Mutating an antibody Fv against a sesame gag domain protein

The starting design is an antibody Fv, a paired heavy and light variable domain, and it has no reliably predicted position on its target, a retrotransposon gag domain-containing protein from Sesamum.

Target sequence: MADELPANCRKPAVTEYDGTTDPQEHLSRFENATLLHRYMDEIKCRIFVTTFSGTAQQWFNQLPTGAIGSFQEFRSLFLCQFANSRIKKTRA

Starting design: VH: EVHLQQSGPELVKPGASVKMSCKTSGYSFSRGSIHWMKQSHGKSLEWIGGIELLFNNITYNQKFKVRATLTVGRSSSTAYMDLRSLTSEDSAVYYCVRRYTRRGSLRMVWGAGTTVTVSS VL: DIVLTQSPGSLTVSLGQRATISCRASESVLFNGKNYLHWYQQKPGQSPKLLIYRASNLEFGIPARFNGSGSGTDFALTINPVEADDVATYFCQQDVTRLWTFGGGTKLEIK

Residues are numbered sequentially along each chain, not by an antibody scheme. Binder residues are marked heavy or light, and all others belong to the target. Every structure and outcome here comes from computation, and none from an assay. Each round is compared with the incumbent, the best design so far.

Round 1 combines heavy Asn57Glu in CDR-H2, light Phe31His in CDR-L1 and light Arg98Ser in CDR-L3. In this variant, the predicted interaction with the target is weakened. Neither design docks convincingly, so no contacts explain the difference.

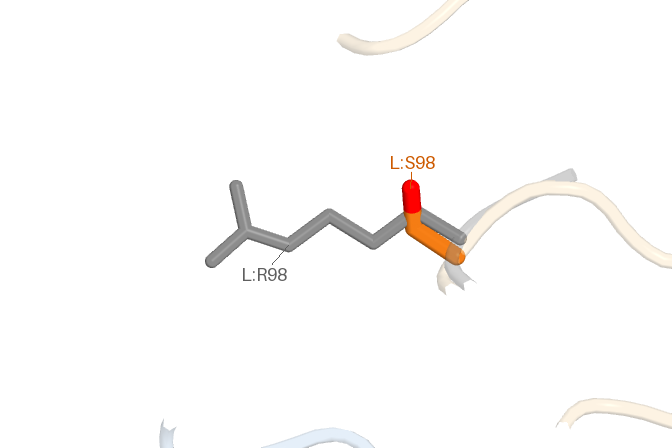
Light Arg98Ser, with the old binder overlaid on the new pose and no target residue near enough to draw; close-ups show old side chains gray, new ones orange and target residues blue. Throughout, dashed lines are the polar contacts of just the one model drawn; only those that persist from model to model count as bonds in the text.

Round 2 brings heavy Arg31Leu in CDR-H1, heavy Leu54Arg in CDR-H2 and light Thr97Pro in CDR-L3. Together they are predicted to disfavor complex formation. The placement remains uncertain, and no one mutation can be blamed.

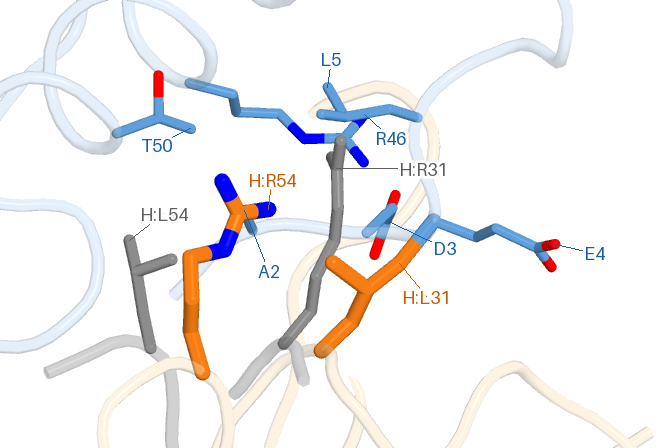
Heavy Leu54Arg and Arg31Leu near target Asp3, Glu4, Arg46 and Thr50, with the old binder overlaid on the new pose.

Round 3 makes heavy Arg31Lys, Leu54Phe and Phe55Asn. The set appears to impair modelled binding. Again there is no dependable structure to interpret, and the starting design remains the incumbent.

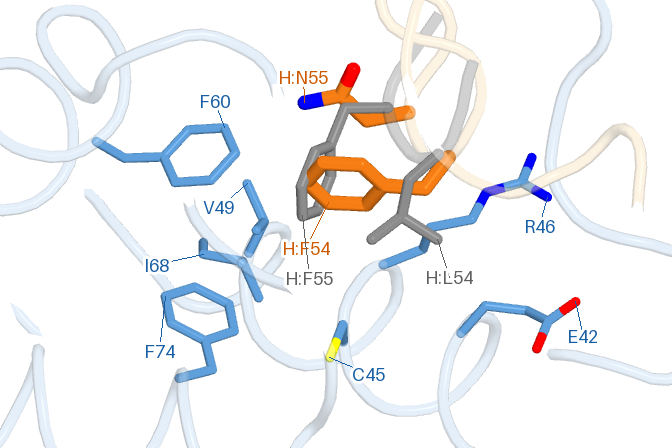
Heavy Leu54Phe and Phe55Asn with target Glu42, Cys45, Arg46, Val49, Phe60, Ile68 and Phe74.

Round 4 makes heavy Glu52Asp in CDR-H2. Predicted recognition of the target is better, and the mutation is carried forward. The Fv now has a credible pose, in which heavy Asp52 just grazes Gly66. So faint a contact explains little, but aspartate keeps the charge with one methylene fewer, and may fit more easily beside this target loop.

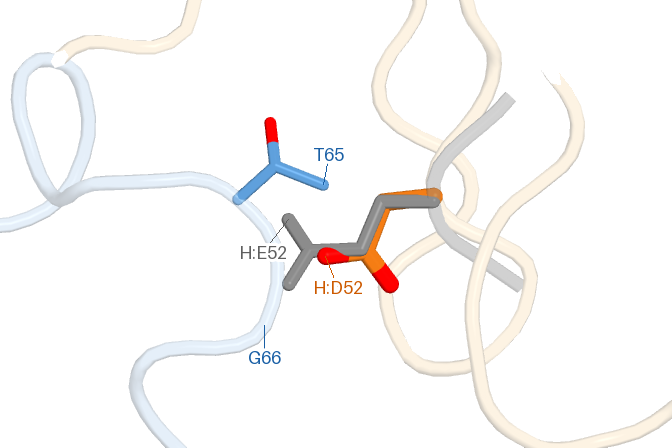
Heavy Glu52Asp with target Thr65 and Gly66.

Round 5 makes heavy Leu54Tyr. The computed interaction is weakened. The leucine packs against Glu42 and hydrogen-bonds through its backbone to Arg46. Tyrosine keeps both contacts, reaches Cys45 and Gly69, and adds a hydrogen bond to the Glu42 backbone. However, heavy Arg31 loses its hydrogen bond to the Gly69 backbone. The larger ring may gain its contacts at a neighbor's expense.

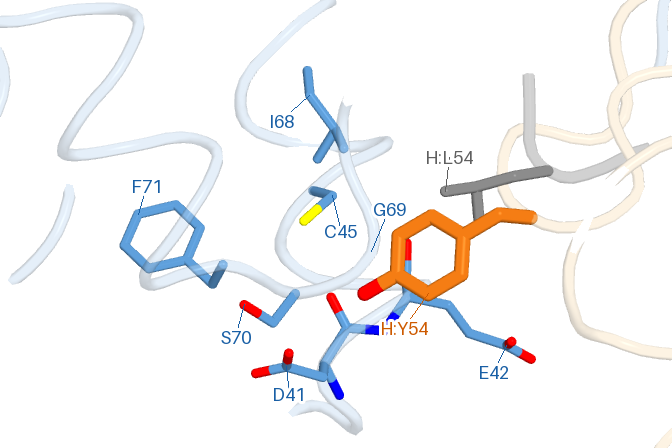
Heavy Leu54Tyr with target Glu42, Cys45, Ile68 and Gly69.

Round 6 combines heavy Ser33Gly in CDR-H1, heavy Asn57Val and light Asp95Gly in CDR-L3. They are predicted to favor complex formation, and all three join the incumbent. Heavy Val57 packs against Phe60, which the asparagine only brushed, a sensible pairing of nonpolar groups. Heavy position 33 stays marginally in touch with Thr65, while light position 95 grazes Pro64 but no longer Thr65. Light Arg98 gains packing on Leu63, and heavy Arg31 loses a salt bridge to Glu42. The credit belongs to the set.

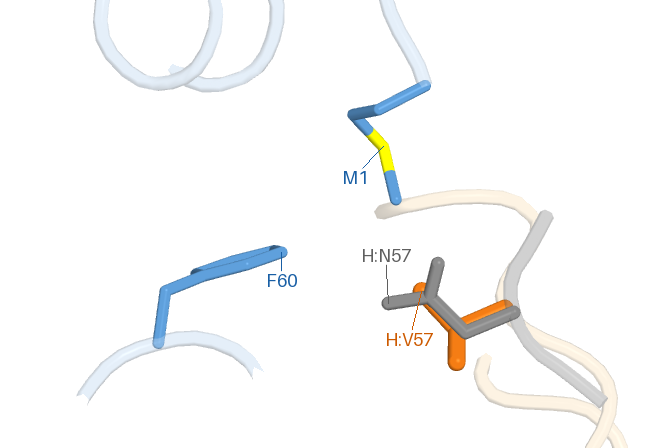
Heavy Asn57Val with target Met1 and Phe60.

Round 7 makes heavy Asn56Asp in CDR-H2. This appears to impair predicted binding. The asparagine packs against Glu4 and hydrogen-bonds to it. Aspartate forms a salt bridge with Arg46 instead, and light Arg98 loses its packing on Leu63. A carboxylate lacks the amide's hydrogen-bond donor and would repel Glu4, which may outweigh the new ion pair.

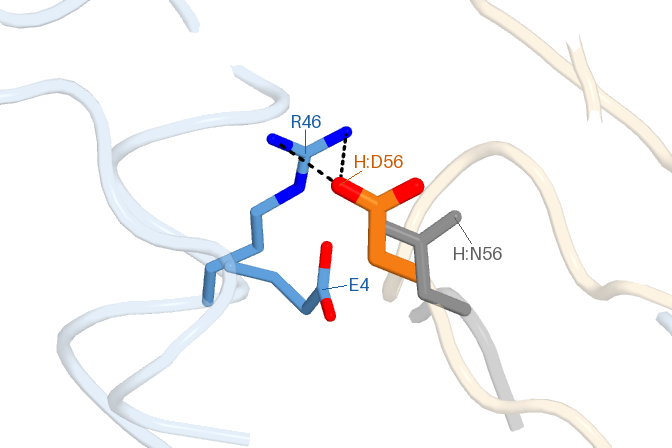
Heavy Asn56Asp with target Glu4 and Arg46.

Round 8 makes heavy Arg99Glu in CDR-H3. Predicted recognition is far better, and this variant becomes the incumbent. The arginine packs against Thr65 and Gly66 and hydrogen-bonds to the Thr65 backbone, whereas glutamate keeps only the Thr65 packing. The gains lie elsewhere: heavy Arg31 packs against Glu42 and recovers its salt bridge, and heavy Arg74, in the framework, packs against Asp3. Glutamate may let the whole Fv seat better.

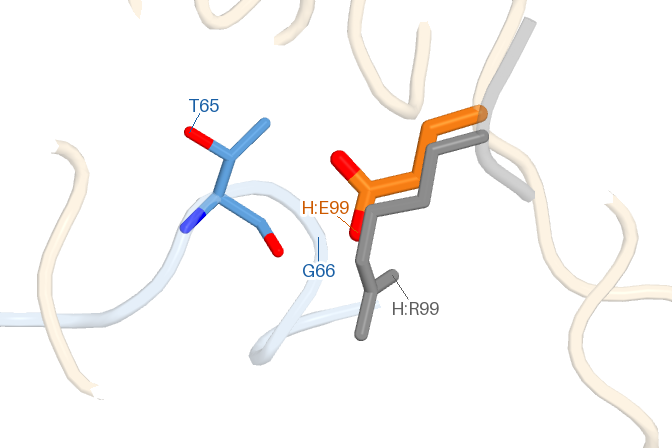
Heavy Arg99Glu with target Thr65 and Gly66.

Round 9 combines heavy Ser30Ala in CDR-H1, heavy Ile51Pro in CDR-H2 and light Gly95Ala. The modelled interaction is greatly weakened. Without the serine hydroxyl, heavy position 30 loses its hydrogen bond to Glu42 and only skims Glu42 and Arg46. Heavy Pro51 gives up a faint contact with Thr65, and light Ala95 still grazes Pro64. Light Arg98 gains a hydrogen bond to the Leu63 backbone, but heavy Arg31, His35 and Leu54 lose packing on Glu42, Thr65 and Cys45, respectively. Proline could be distorting the base of CDR-H2, though its effect is not isolated.

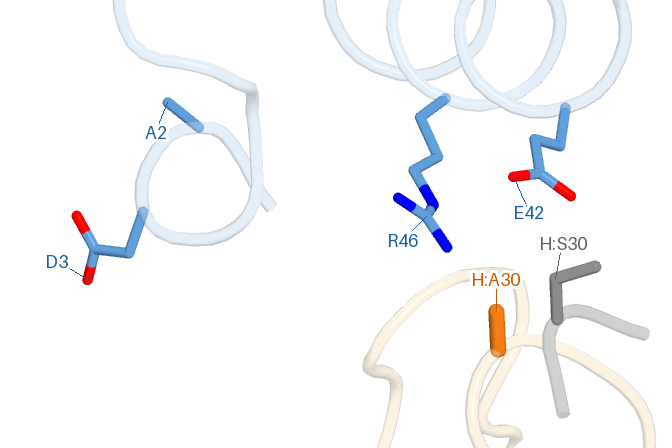
Heavy Ser30Ala with target Ala2, Asp3, Glu42 and Arg46.

Round 10 makes heavy Leu54Arg alone. It is expected to disfavor complex formation. In the incumbent, the leucine packs against Glu42, Cys45 and Ile68, with its backbone bonded to Arg46. Arginine retains only the Glu42 packing, adding a salt bridge there and a hydrogen bond to the Ile68 backbone. New contacts with Asn61 and Glu73 appear elsewhere, but heavy Ser30 loses its bond to Glu42, and heavy His35 and Asp52 stop packing on Thr65. Like tyrosine, arginine seems too large to fit without disturbing its neighbors.

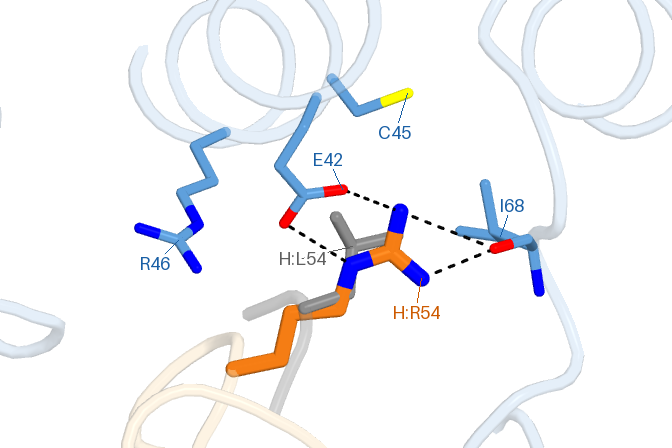
Heavy Leu54Arg with target Glu42, Cys45, Arg46 and Ile68.

Round 11 combines heavy Arg31His, light Gly95Leu and light Arg98Asn. They appear to impair predicted binding severely, and the Fv no longer docks convincingly. In the incumbent, heavy Arg31 pairs with Glu42. Light Arg98 hydrogen-bonds to the backbones of Phe60 and Asn61, makes a backbone-to-backbone bond with Leu63, and packs against Leu63 and Thr65. The shorter replacements probably cannot match this reach, and leucine adds bulk near Pro64, but the causes cannot be separated.

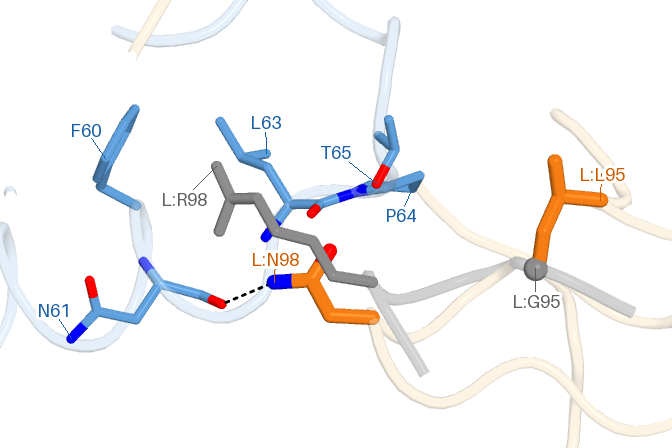
Light Arg98Asn and Gly95Leu with target Phe60, Asn61, Leu63, Pro64 and Thr65.

Round 12 makes heavy Gly32Ile in CDR-H1, with light Phe31Leu and Tyr36Lys in CDR-L1. Predicted recognition is far poorer, and no reliable pose remains. Beforehand, heavy Gly32 grazes Thr65 and Gly66, light Phe31 packs against Leu63, Pro64 and Leu77, and light Tyr36 rests on Pro64. Isoleucine could crowd the target loop, and lysine replaces a ring suited to proline packing with a flexible, charged chain. Any of the three mutations may contribute.

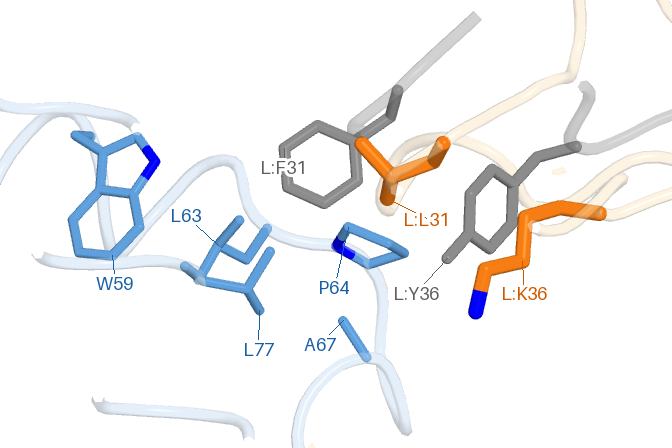
Light Phe31Leu and Tyr36Lys with target Trp59, Leu63, Pro64, Ala67 and Leu77.

Round 13 makes heavy Phe55Trp in CDR-H2. The computed interaction is greatly weakened. Phenylalanine nestles among Cys45, Val49, Phe60, Ile68 and Phe74, a hydrophobic pocket. Tryptophan keeps the first three and picks up Arg46, but loses Ile68 and Phe74. Although light Arg98 gains a hydrogen bond to the Leu63 backbone, heavy Ser30 loses its bond to Glu42, and heavy Arg31 and His35 lose packing. The indole is probably too large to settle into the pocket.

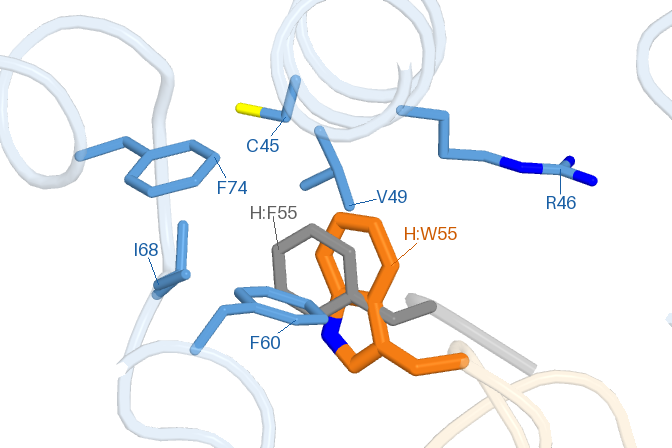
Heavy Phe55Trp with target Cys45, Arg46, Val49, Phe60, Ile68 and Phe74.

Round 14 makes light Gly95Pro. It is predicted to disfavor complex formation. Both residues hardly reach Pro64, but nearby light Arg98 trades its packing on Thr65 for a hydrogen bond to the Leu63 backbone. Proline's restricted backbone may reshape CDR-L3, so a residue can matter with almost no contact of its own.

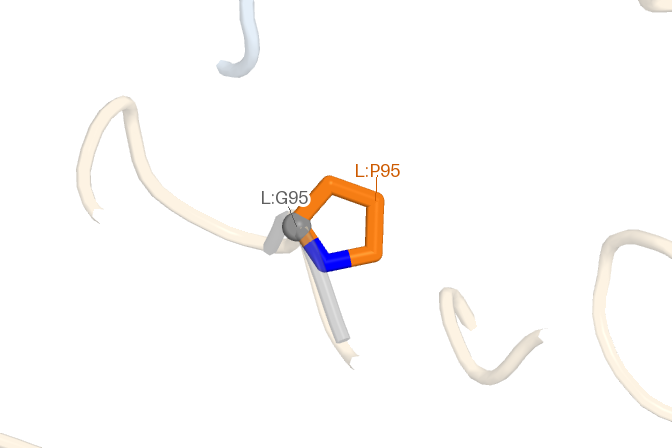
Light Gly95Pro, with no target residue near enough to draw.

Round 15 makes light Phe31Trp. This appears to have essentially no effect on predicted binding, and the incumbent stays. Tryptophan keeps the packing on Leu63, Pro64 and Leu77 and adds Ala67, while light Asn32 loses packing on Leu77 and heavy Arg74 on Asp3. This surface seems to have room for a larger ring without rewarding it.

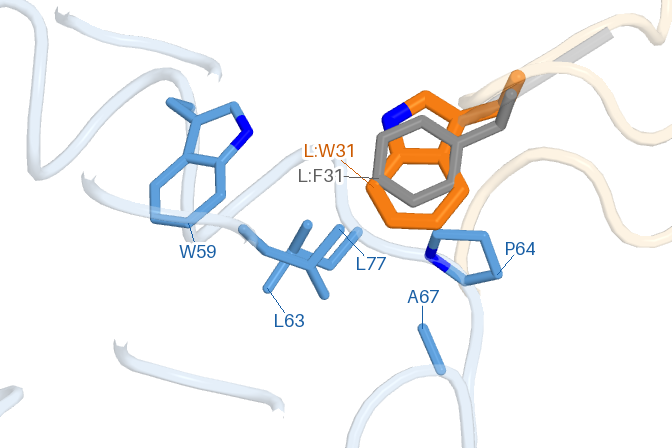
Light Phe31Trp with target Trp59, Leu63, Pro64, Ala67 and Leu77.

Round 16 makes heavy Glu99Ala. Predicted recognition is far poorer. Alanine makes no lasting target contact where glutamate packed on Thr65, and light Arg98 also leaves Thr65, gaining a hydrogen bond to the Leu63 backbone. Simply being rid of arginine therefore seems insufficient at heavy position 99. Glutamate's length, charge or both probably matter, although no salt bridge to the target explains the preference.

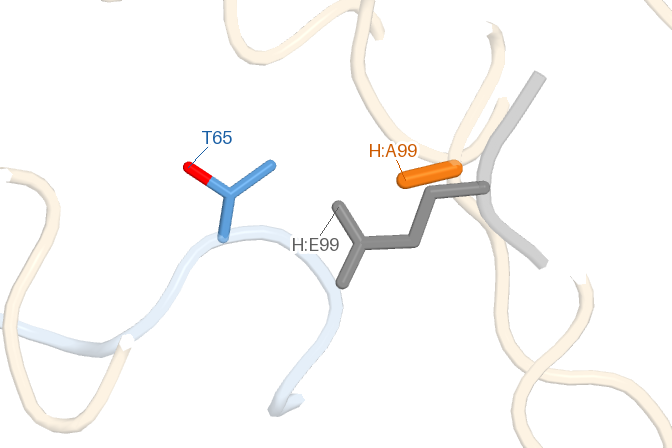
Heavy Glu99Ala with target Thr65.

Round 17 makes light Phe31Met. The modelled interaction is preserved, and the incumbent is unchanged. Methionine keeps the packing on Pro64 but gives up Leu63 and Leu77, and heavy His35 loses packing on Thr65. Since phenylalanine, tryptophan and methionine fare alike, nonpolar cover for Pro64 may be all this position needs.

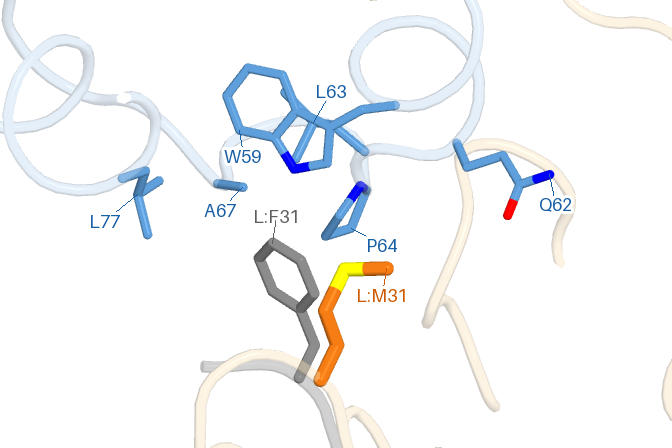
Light Phe31Met with target Trp59, Gln62, Leu63, Pro64, Ala67 and Leu77.

Round 18 makes heavy Ser30Arg. It is expected to leave complex formation about unaffected, and is not kept. Packing against Glu42 replaces the serine's hydrogen bond, while heavy Arg74 loses both its packing and its salt bridge with Asp3. Those particular bonds thus seem dispensable, at least with arginine at heavy position 30.

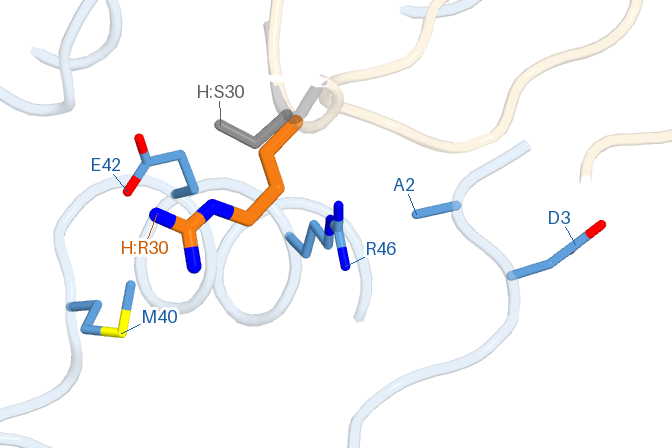
Heavy Ser30Arg with target Ala2, Asp3, Met40, Glu42 and Arg46.

The best design overall is the one from round 8, carrying heavy Ser33Gly, Glu52Asp, Asn57Val and Arg99Glu, and light Asp95Gly. It is predicted to bind far better than the starting design, with a confidently modelled interface.

Final design: VH: EVHLQQSGPELVKPGASVKMSCKTSGYSFSRGGIHWMKQSHGKSLEWIGGIDLLFNVITYNQKFKVRATLTVGRSSSTAYMDLRSLTSEDSAVYYCVREYTRRGSLRMVWGAGTTVTVSS VL: DIVLTQSPGSLTVSLGQRATISCRASESVLFNGKNYLHWYQQKPGQSPKLLIYRASNLEFGIPARFNGSGSGTDFALTINPVEADDVATYFCQQGVTRLWTFGGGTKLEIK

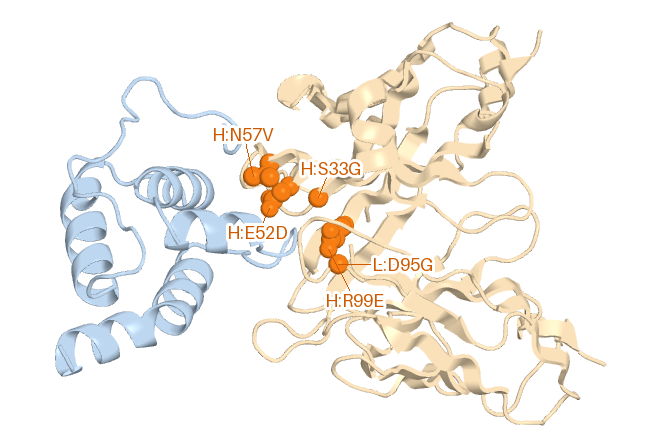
The final complex, with the target pale blue, the binder pale orange and side chains that differ from the start as orange spheres.

The predictions favor a binder that fills the hydrophobic pocket around Cys45, Val49, Phe60, Ile68 and Phe74 with side chains of the right size. Heavy position 55 prefers phenylalanine to tryptophan, and heavy position 54 prefers leucine to tyrosine or arginine. Heavy Val57 adds nonpolar packing on Phe60. Nearby, heavy Arg31 supplies a positive partner for Glu42, and heavy position 56 does better with a neutral amide than an acid.

Along the target stretch from Phe60 to Thr65, the predictions favor glutamate at heavy position 99 and aspartate at heavy position 52, both packing on Thr65 alongside heavy His35. Light Arg98 bonds to the target backbone and light Tyr36 rests on Pro64. These two and heavy Arg31 were changed only in combinations, so the case for keeping them rests largely on their contacts. Light position 31 accepts several sizable nonpolar side chains, and heavy position 30 takes serine or arginine. The changes to avoid are extra bulk at heavy positions 54 and 55, arginine or alanine at heavy position 99, proline at light position 95, and new salt bridges that displace existing packing.